A Nanobody Against a Rhizobium DUF982 Protein

The target is a DUF982 domain-containing protein from Rhizobium sp. Root1204, and the chain used here may be a single domain of it. The binder is a nanobody of 125 residues. Every structure and outcome below is a computed prediction, with no experimental measurement behind it.

Target sequence: MPVRWREPVNIKAPVSGDVRVDGPFEALIVLLEEWPDLRGSGYVRARSMCRAAVAGHKDAEDARKIFVVAAKEAKLLH

Starting nanobody sequence: QVQLQESGGGLVQAGGSLRLSCAASGRTSSTKQMGWFRKAPGKEREFVAAIYLVLDYTYYADSVKGRFAFSRDNAKNTVYLQMNSLKPEDTAVYYCVADNGVQPIADAPESYDYWGQGTQVTVSS

This is the structural model for those sequences.
Amino acid sequence: MPVRWREPVNIKAPVSGDVRVDGPFEALIVLLEEWPDLRGSGYVRARSMCRAAVAGHKDAEDARKIFVVAAKEAKLLH
Amino acid sequence: QVQLQESGGGLVQAGGSLRLSCAASGRTSSTKQMGWFRKAPGKEREFVAAIYLVLDYTYYADSVKGRFAFSRDNAKNTVYLQMNSLKPEDTAVYYCVADNGVQPIADAPESYDYWGQGTQVTVSS
């Protein structure tokens, strides 16, 4: 079963609207398919960390921290 | 919208194998996941297997792990469920599902967007 974060991250995706992101699997889907076109260093790091977390190579909670930074950069929080 | 067509069900002896197919058509561009559920008489619907399409990542219910294998053919917009080492308790109507959401299908059953008509699998002793 896909791994979950202790606390979800709620974002407002450009197409899907309000999305509850419960873990690095959901985060990676959002990064790959729902992210705004203007992409900074936060996006690149989050994609890499979430991909590593879904592969079991990195801690899921560390991926959460990096995903939150990317979501702030892209103005998707809340 | 998305239309789902299941096939491949039937009658098989315990220990045998079946391969279910589900062809998706229509507007599939928003589909994030596809999967299989099953419903046996007198029991509630049970998650079987799913895939996150863009990740090519499959996950299974504990009851079928190691016996069932999920796969797909992107050229045909089709997913498959290879069912091996079948047991009488696997007897059920199997439904293909498609979901536009990102949450695992197993964790959020009310988030299913599309369901097929179902195909009967009967496993005799």

The site is mainly helical, with the target's hydrophobic Phe25, Leu28, Ile29 and Leu32 lying among the acidic Glu26, Glu33 and Glu34. Its N-terminal Met1, Pro2 and Arg4 also take part. At the start, the nanobody's CDR2 covers the hydrophobic surface, Lys32 of CDR1 pairs with Glu33 and Glu34, CDR3 spans from Ile29 to the N-terminal segment, and framework residue Phe47 meets Met1. Numbering is sequential along each chain and follows no antibody scheme. Each trial makes substitutions in the working design, the best nanobody so far, and is judged against it.

1. Q103N shortens a CDR3 glutamine that only grazes the target's Arg20, Asp22 and Glu26. The predicted result is a large loss of binding relative to the working design, and the substitution is dropped. The variant has no reliable placement on the target. Asparagine keeps the amide but has less reach, which may matter here, although such faint contacts do not explain so large an effect.

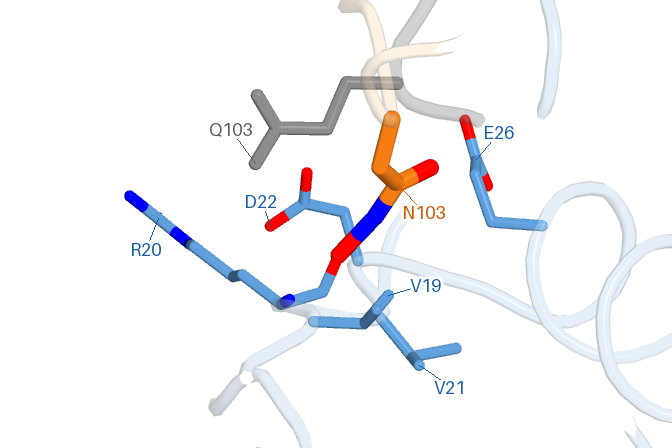
Q103N near the target's Arg20, Asp22 and Glu26, with the old side chain gray, the new one orange and target residues blue, as in all the close-ups. These views use one predicted model apiece and draw its polar contacts as dashes; the text follows the consensus of the predictions, so the two can differ.

2. L55V alters a CDR2 leucine that rests against the target's Phe25, Leu28 and Ile29. It hurts predicted binding and is not kept. No dependable bound arrangement emerges. Valine is one carbon smaller and probably reaches less well into this hydrophobic patch.

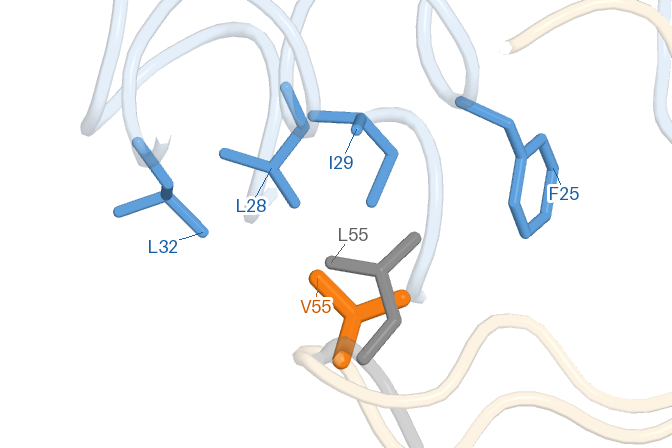
L55V with the target's Phe25, Leu28, Ile29 and Leu32.

3. L55I replaces the same leucine, in contact with the target's Phe25, Leu28 and Ile29, by its isomer. Predicted affinity increases, and the variant becomes the working design. Ile55 touches Leu28 and Ile29 but not Phe25, while the nanobody's Lys32 gives up its salt bridge to Glu33 and lies closer against Glu34. The contacts alone do not account for the gain. Isoleucine keeps leucine's volume but branches next to the backbone, which may give a better fit or a steadier loop.

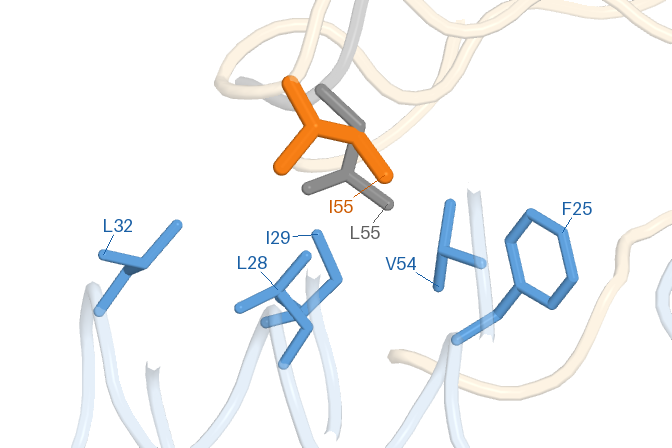
L55I beside the target's Phe25, Leu28, Ile29 and Leu32.

4. V54A, Y57R and Q103N are made together. In the working design, CDR2 residue Val54 touches the target's Leu32 and Glu33, Tyr57 lies against Phe25, and Gln103 now hydrogen-bonds to Asp22 and the backbone of Arg20. In predicted binding the variant is severely impaired, and it is discarded. Its position on the target is uncertain. Q103N was damaging alone and could be enough, so the cost of trimming Val54 or placing a charge beside Phe25 remains unknown.

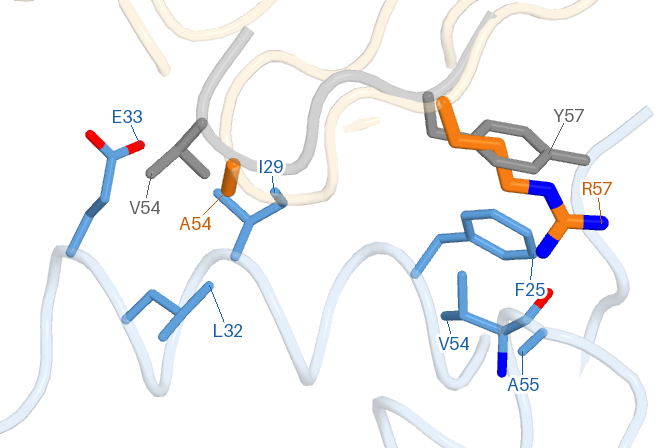
Y57R and V54A laid onto the earlier design's pose, near the target's Phe25, Ile29, Leu32 and Glu33.

5. V54T, Y57H and D99H change the valine against the target's Leu32 and Glu33, the tyrosine against Phe25, and a CDR3 aspartate with no lasting target contact. The computed result is a gain in binding, and all three substitutions are carried forward. Thr54 touches Ile29, Leu32 and Glu33 and hydrogen-bonds to Glu33. His57 stays against Phe25, and His99 makes no lasting contact. The nanobody's Tyr52 gains a contact with Pro2 and a hydrogen bond to Glu26, while Lys32 leaves Ile29 and Glu34 to pair with Glu33. Threonine, valine-shaped but carrying a hydroxyl, plausibly suits a spot where hydrocarbon meets carboxylate, and removing Asp99 may ease repulsion from the acidic helix. No substitution can be credited individually.

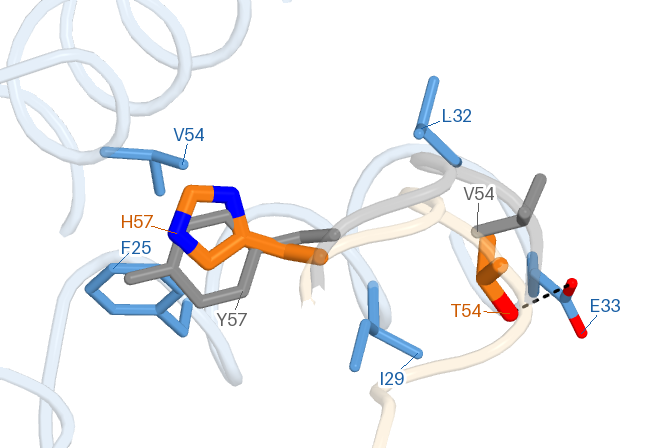
V54T and Y57H with the target's Phe25, Ile29, Leu32 and Glu33.

6. I55L, V102I and P104R involve Ile55, now against the target's Phe25 and Leu28, and two CDR3 residues: Val102, against Glu26, and Pro104, against Arg4, Asp22 and Glu26. Together they leave predicted binding about the same, and the working design stands. Leu55 adds Ile29, and Ile102 adds Val19. Arg104 forms a salt bridge with Glu26 and hydrogen bonds to the backbone of Pro2 and Val3, but sits close to the like-charged Arg4. Elsewhere in the nanobody, Asp107 pairs with Arg4, while Thr54 loses Ile29, Tyr59 loses Phe25 and Ile105 loses Pro2. The gains and losses seem to cancel.

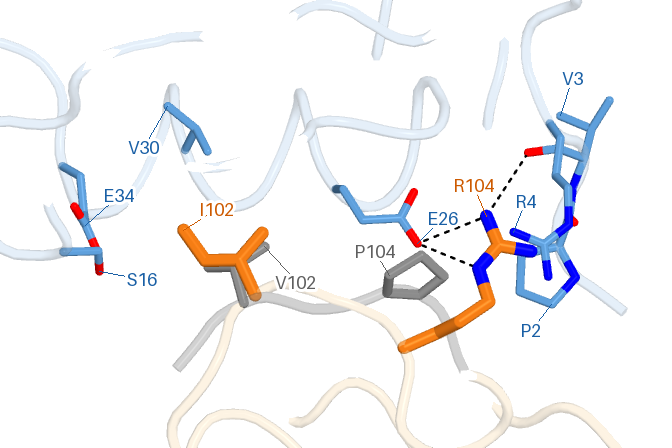
P104R and V102I among the target's Pro2, Val3, Arg4, Glu26 and Val30.

7. K32H, P104H and I105Y replace the lysine paired with the target's Glu33, the proline against Arg4, Asp22 and Glu26, and a CDR3 isoleucine touching Pro2. Predicted affinity decreases sharply, and none is retained. The modelling cannot settle on a complex. Histidine is shorter than lysine and mostly neutral, so the salt bridge is probably lost, and two new aromatic rings may crowd CDR3. Any of these could be responsible.

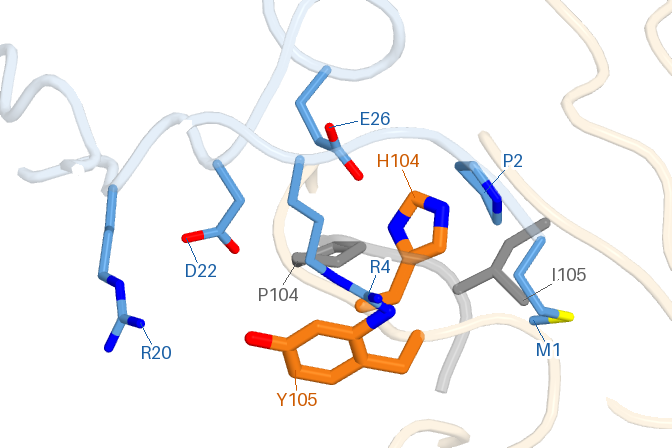
P104H and I105Y near the target's Met1, Pro2, Arg4, Asp22 and Glu26.

8. Q103R, I105L and A106F all fall in CDR3, where Gln103 now just brushes the target's Glu26, Ile105 touches Pro2, and Ala106 makes marginal contact with Met1. Modelled binding is greatly impaired, and the set is rejected. No trustworthy bound structure is available to show why. The jump from alanine to phenylalanine may demand more room than the loop has, and this is another unfavorable variant that lacks Gln103.

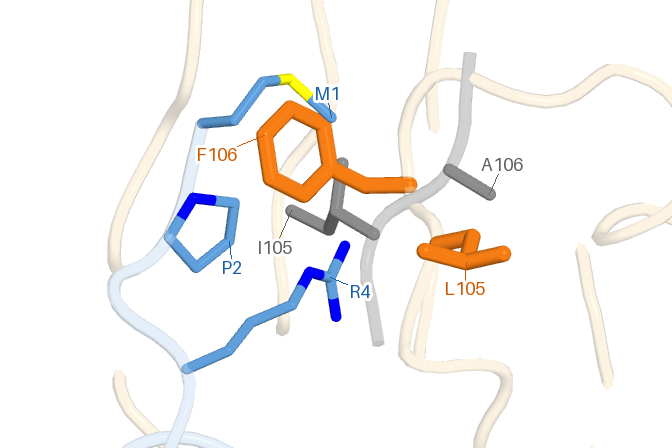
I105L and A106F superimposed on the earlier design's pose, with the target's Met1, Pro2 and Arg4.

9. T54V, I55L and H57Y return CDR2 to its starting sequence while His99 remains. Thr54 has been touching the target's Ile29, Leu32 and Glu33, with a hydrogen bond to the last, Ile55 touching Phe25 and Leu28, and His57 touching Phe25. The prediction is a loss of binding, so the reversions are not adopted. Val54 lacks the hydrogen bond and the Ile29 contact, Leu55 adds Ile29, and Tyr57 keeps Phe25. The nanobody's Tyr52 also loses its hydrogen bond to Glu26, Tyr59 parts from Phe25, Pro104 trades Arg4 for Pro2, and Lys32 regains Ile29 and Glu34. The three CDR2 substitutions thus appear useful as a group, perhaps partly through the hydrogen bonds to the glutamates.

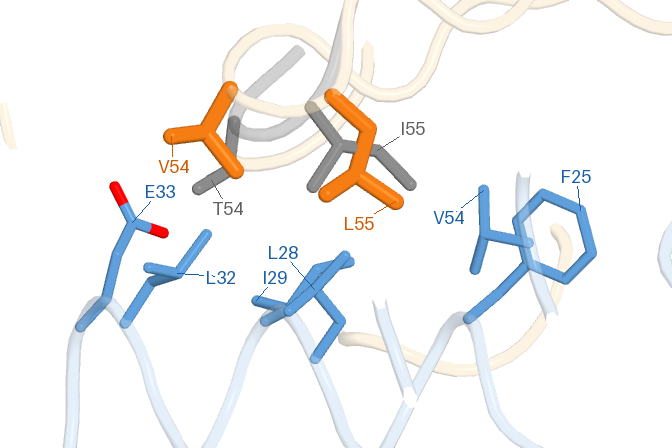
I55L and T54V against the target's Phe25, Leu28, Ile29, Leu32 and Glu33.

10. I55L is now made alone, at the isoleucine touching the target's Phe25 and Leu28. It hurts predicted binding badly, and Ile55 stays. The variant cannot be placed with confidence. Since the two side chains are equal in size, shape is the likely cause. The same substitution accompanied parity in trial 6 and a smaller loss in trial 9, so its cost seems to depend on the other residues present.

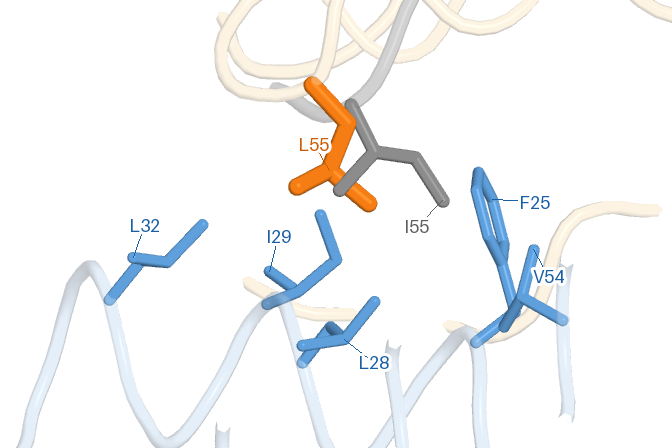
I55L with the target's Phe25, Leu28, Ile29 and Leu32.

11. Y59W enlarges a CDR2 tyrosine that contacts the target's Met1, Pro2 and Phe25. Computed affinity decreases greatly, and the substitution is set aside. Trp59 keeps Met1 and Pro2 but misses Phe25. The nanobody's Tyr52 loses its hydrogen bond to Glu26, and Pro104 loses Arg4 and Asp22. New contacts of Lys32 with Ile29 and Glu34, and of Ile55 with Ile29, do not compensate. The indole is probably too bulky for this space and shifts the surrounding interface.

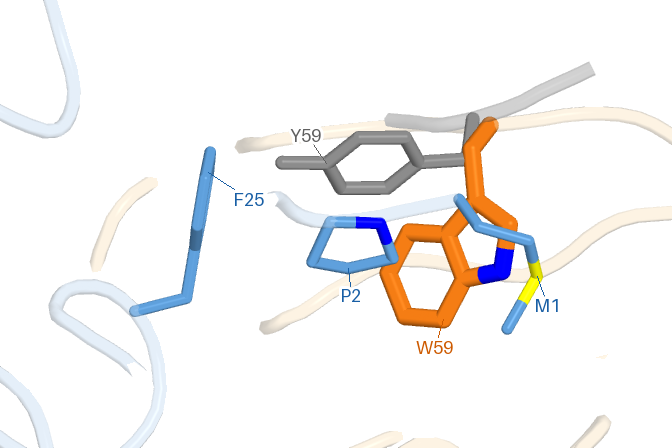
Y59W beside the target's Met1, Pro2 and Phe25.

12. H57V, V102K and P104K replace the ring against the target's Phe25, the valine against Glu26, and the proline against Arg4, Asp22 and Glu26. The variant's expected binding is heavily impaired, and it goes no further. No convincing complex forms in the model. Lysines might seem suited to the nearby carboxylates, but they are costly to bury, and one would lie near Arg4. Loss of the ring at position 57 is another possible cause.

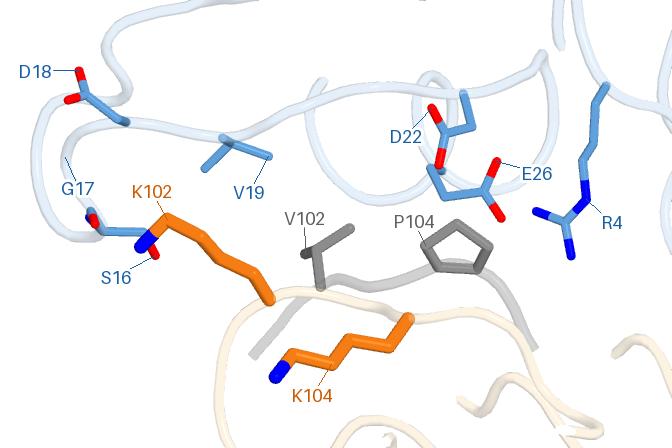
V102K and P104K laid onto the earlier design's pose, near the target's Arg4, Val19, Asp22 and Glu26.

13. V102R, I105M and A106V alter the CDR3 valine touching the target's Glu26, the isoleucine touching Pro2, and the alanine at the edge of Met1. The modelled result is a large loss of binding, and the working design is unchanged. The variant's placement is again unreliable. Position 102 may prefer a compact hydrophobic residue, since isoleucine appeared in a tolerated combination and lysine and arginine in unfavorable ones, but none was tested alone.

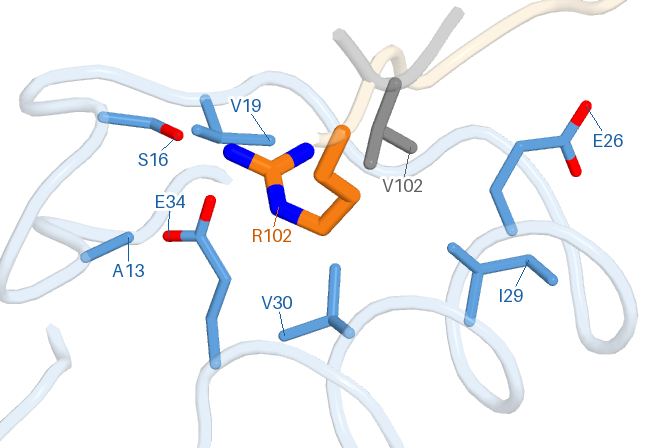
V102R with the target's Val19, Glu26, Ile29, Val30 and Glu34.

14. I55V removes a methyl group from the isoleucine against the target's Phe25 and Leu28. It does great harm to predicted binding and is not kept. No well-defined bound arrangement is found. Valine shares isoleucine's branching but not its length, and leucine shares its volume but not its branching, so this position appears to need both.

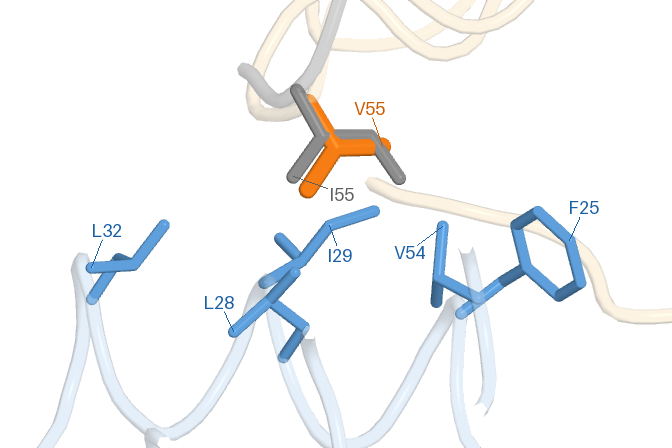
I55V superimposed on the earlier design's pose, with the target's Phe25, Leu28, Ile29 and Leu32.

15. Y59F removes the hydroxyl from the tyrosine that contacts the target's Met1, Pro2 and Phe25. Predicted affinity increases greatly, and the variant becomes the working design. Phe59 keeps the same partners, and the only other change is that the nanobody's Ile55 no longer touches Phe25. The contacts therefore do not explain the gain. A reasonable inference is that the hydroxyl was costly to bury in nonpolar surroundings, where a plain phenyl ring fits without tryptophan's bulk.

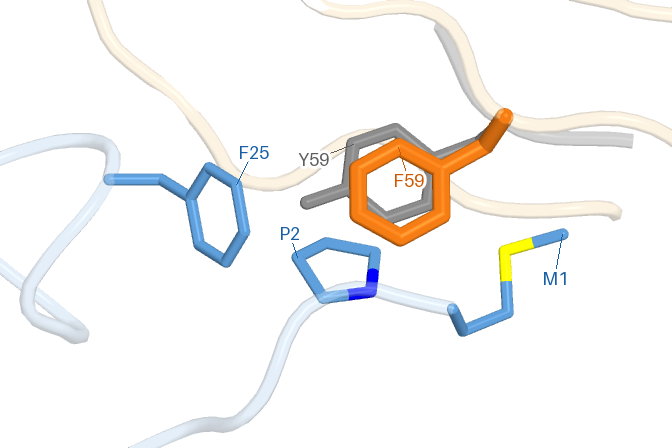
Y59F among the target's Met1, Pro2 and Phe25.

16. K32L, Y52E and I55N replace the lysine paired with the target's Glu33, the CDR2 tyrosine that touches Pro2, Phe25, Glu26 and Ile29 and hydrogen-bonds to Glu26, and the isoleucine against Leu28. In predicted binding the variant is severely impaired, and it is discarded. It has no credible placement on the target. Together the substitutions remove a salt bridge, put a negative charge near Glu26 and set a polar amide against a hydrophobic patch. Each is a plausible cause.

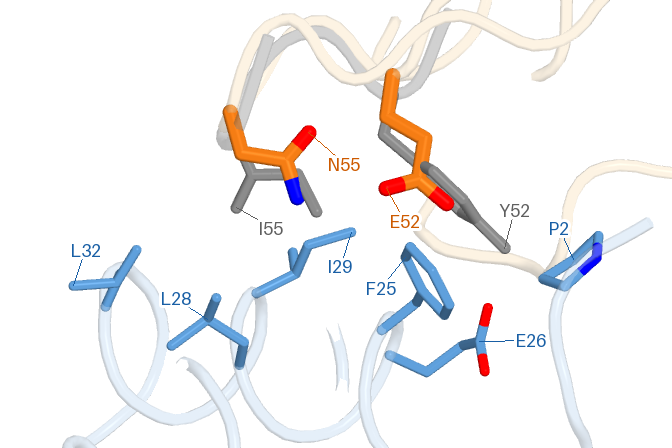
Y52E and I55N laid onto the earlier design's pose, near the target's Pro2, Phe25, Glu26, Leu28 and Ile29.

The best design overall is that of trial 15, carrying V54T, L55I, Y57H, Y59F and D99H. It is predicted to bind far better than the starting nanobody, and its interface is modelled with confidence.

Final nanobody sequence: QVQLQESGGGLVQAGGSLRLSCAASGRTSSTKQMGWFRKAPGKEREFVAAIYLTIDHTFYADSVKGRFAFSRDNAKNTVYLQMNSLKPEDTAVYYCVAHNGVQPIADAPESYDYWGQGTQVTVSS

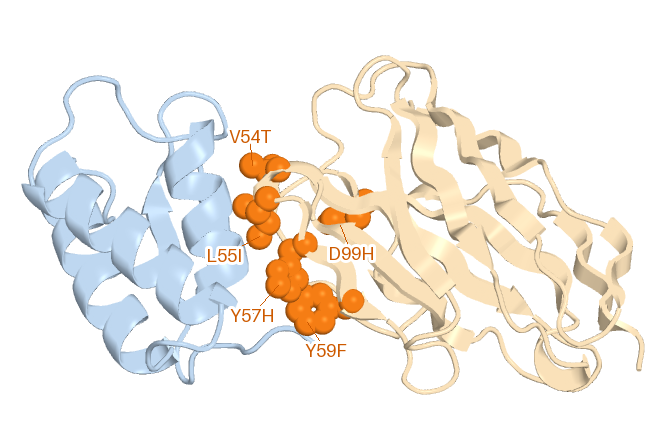
The whole final complex, with the target pale blue, the nanobody pale orange and the side chains that differ from the start as orange spheres.

The predictions favor a binder that covers this target's hydrophobic surface with closely fitted side chains and offers polar partners to the neighboring glutamates. CDR2 carries much of the interface. The clearest preferences, each supported by single substitutions, are isoleucine at position 55 against the target's Leu28 and phenylalanine at position 59 against Met1, Pro2 and Phe25. The nanobody's Tyr52 spans Pro2, Phe25 and Ile29 while hydrogen-bonding to Glu26. A small hydroxyl-bearing residue at position 54 and a ring at position 57 also appear suitable, though they are supported only in combination.

Around this core, the favored design keeps Lys32 paired with the target's Glu33, Phe47 and Asp107 against Met1, and compact CDR3 residues: Val102 against Glu26 and Val30, Pro104 against Arg4, Asp22 and Glu26, and Ile105 against Pro2. The predictions argue against valine or leucine at position 55, tryptophan at position 59 and asparagine in place of Gln103. They also give no support to loading CDR3 with bulky or positively charged residues, since no such combination improves predicted binding, even one that forms new salt bridges.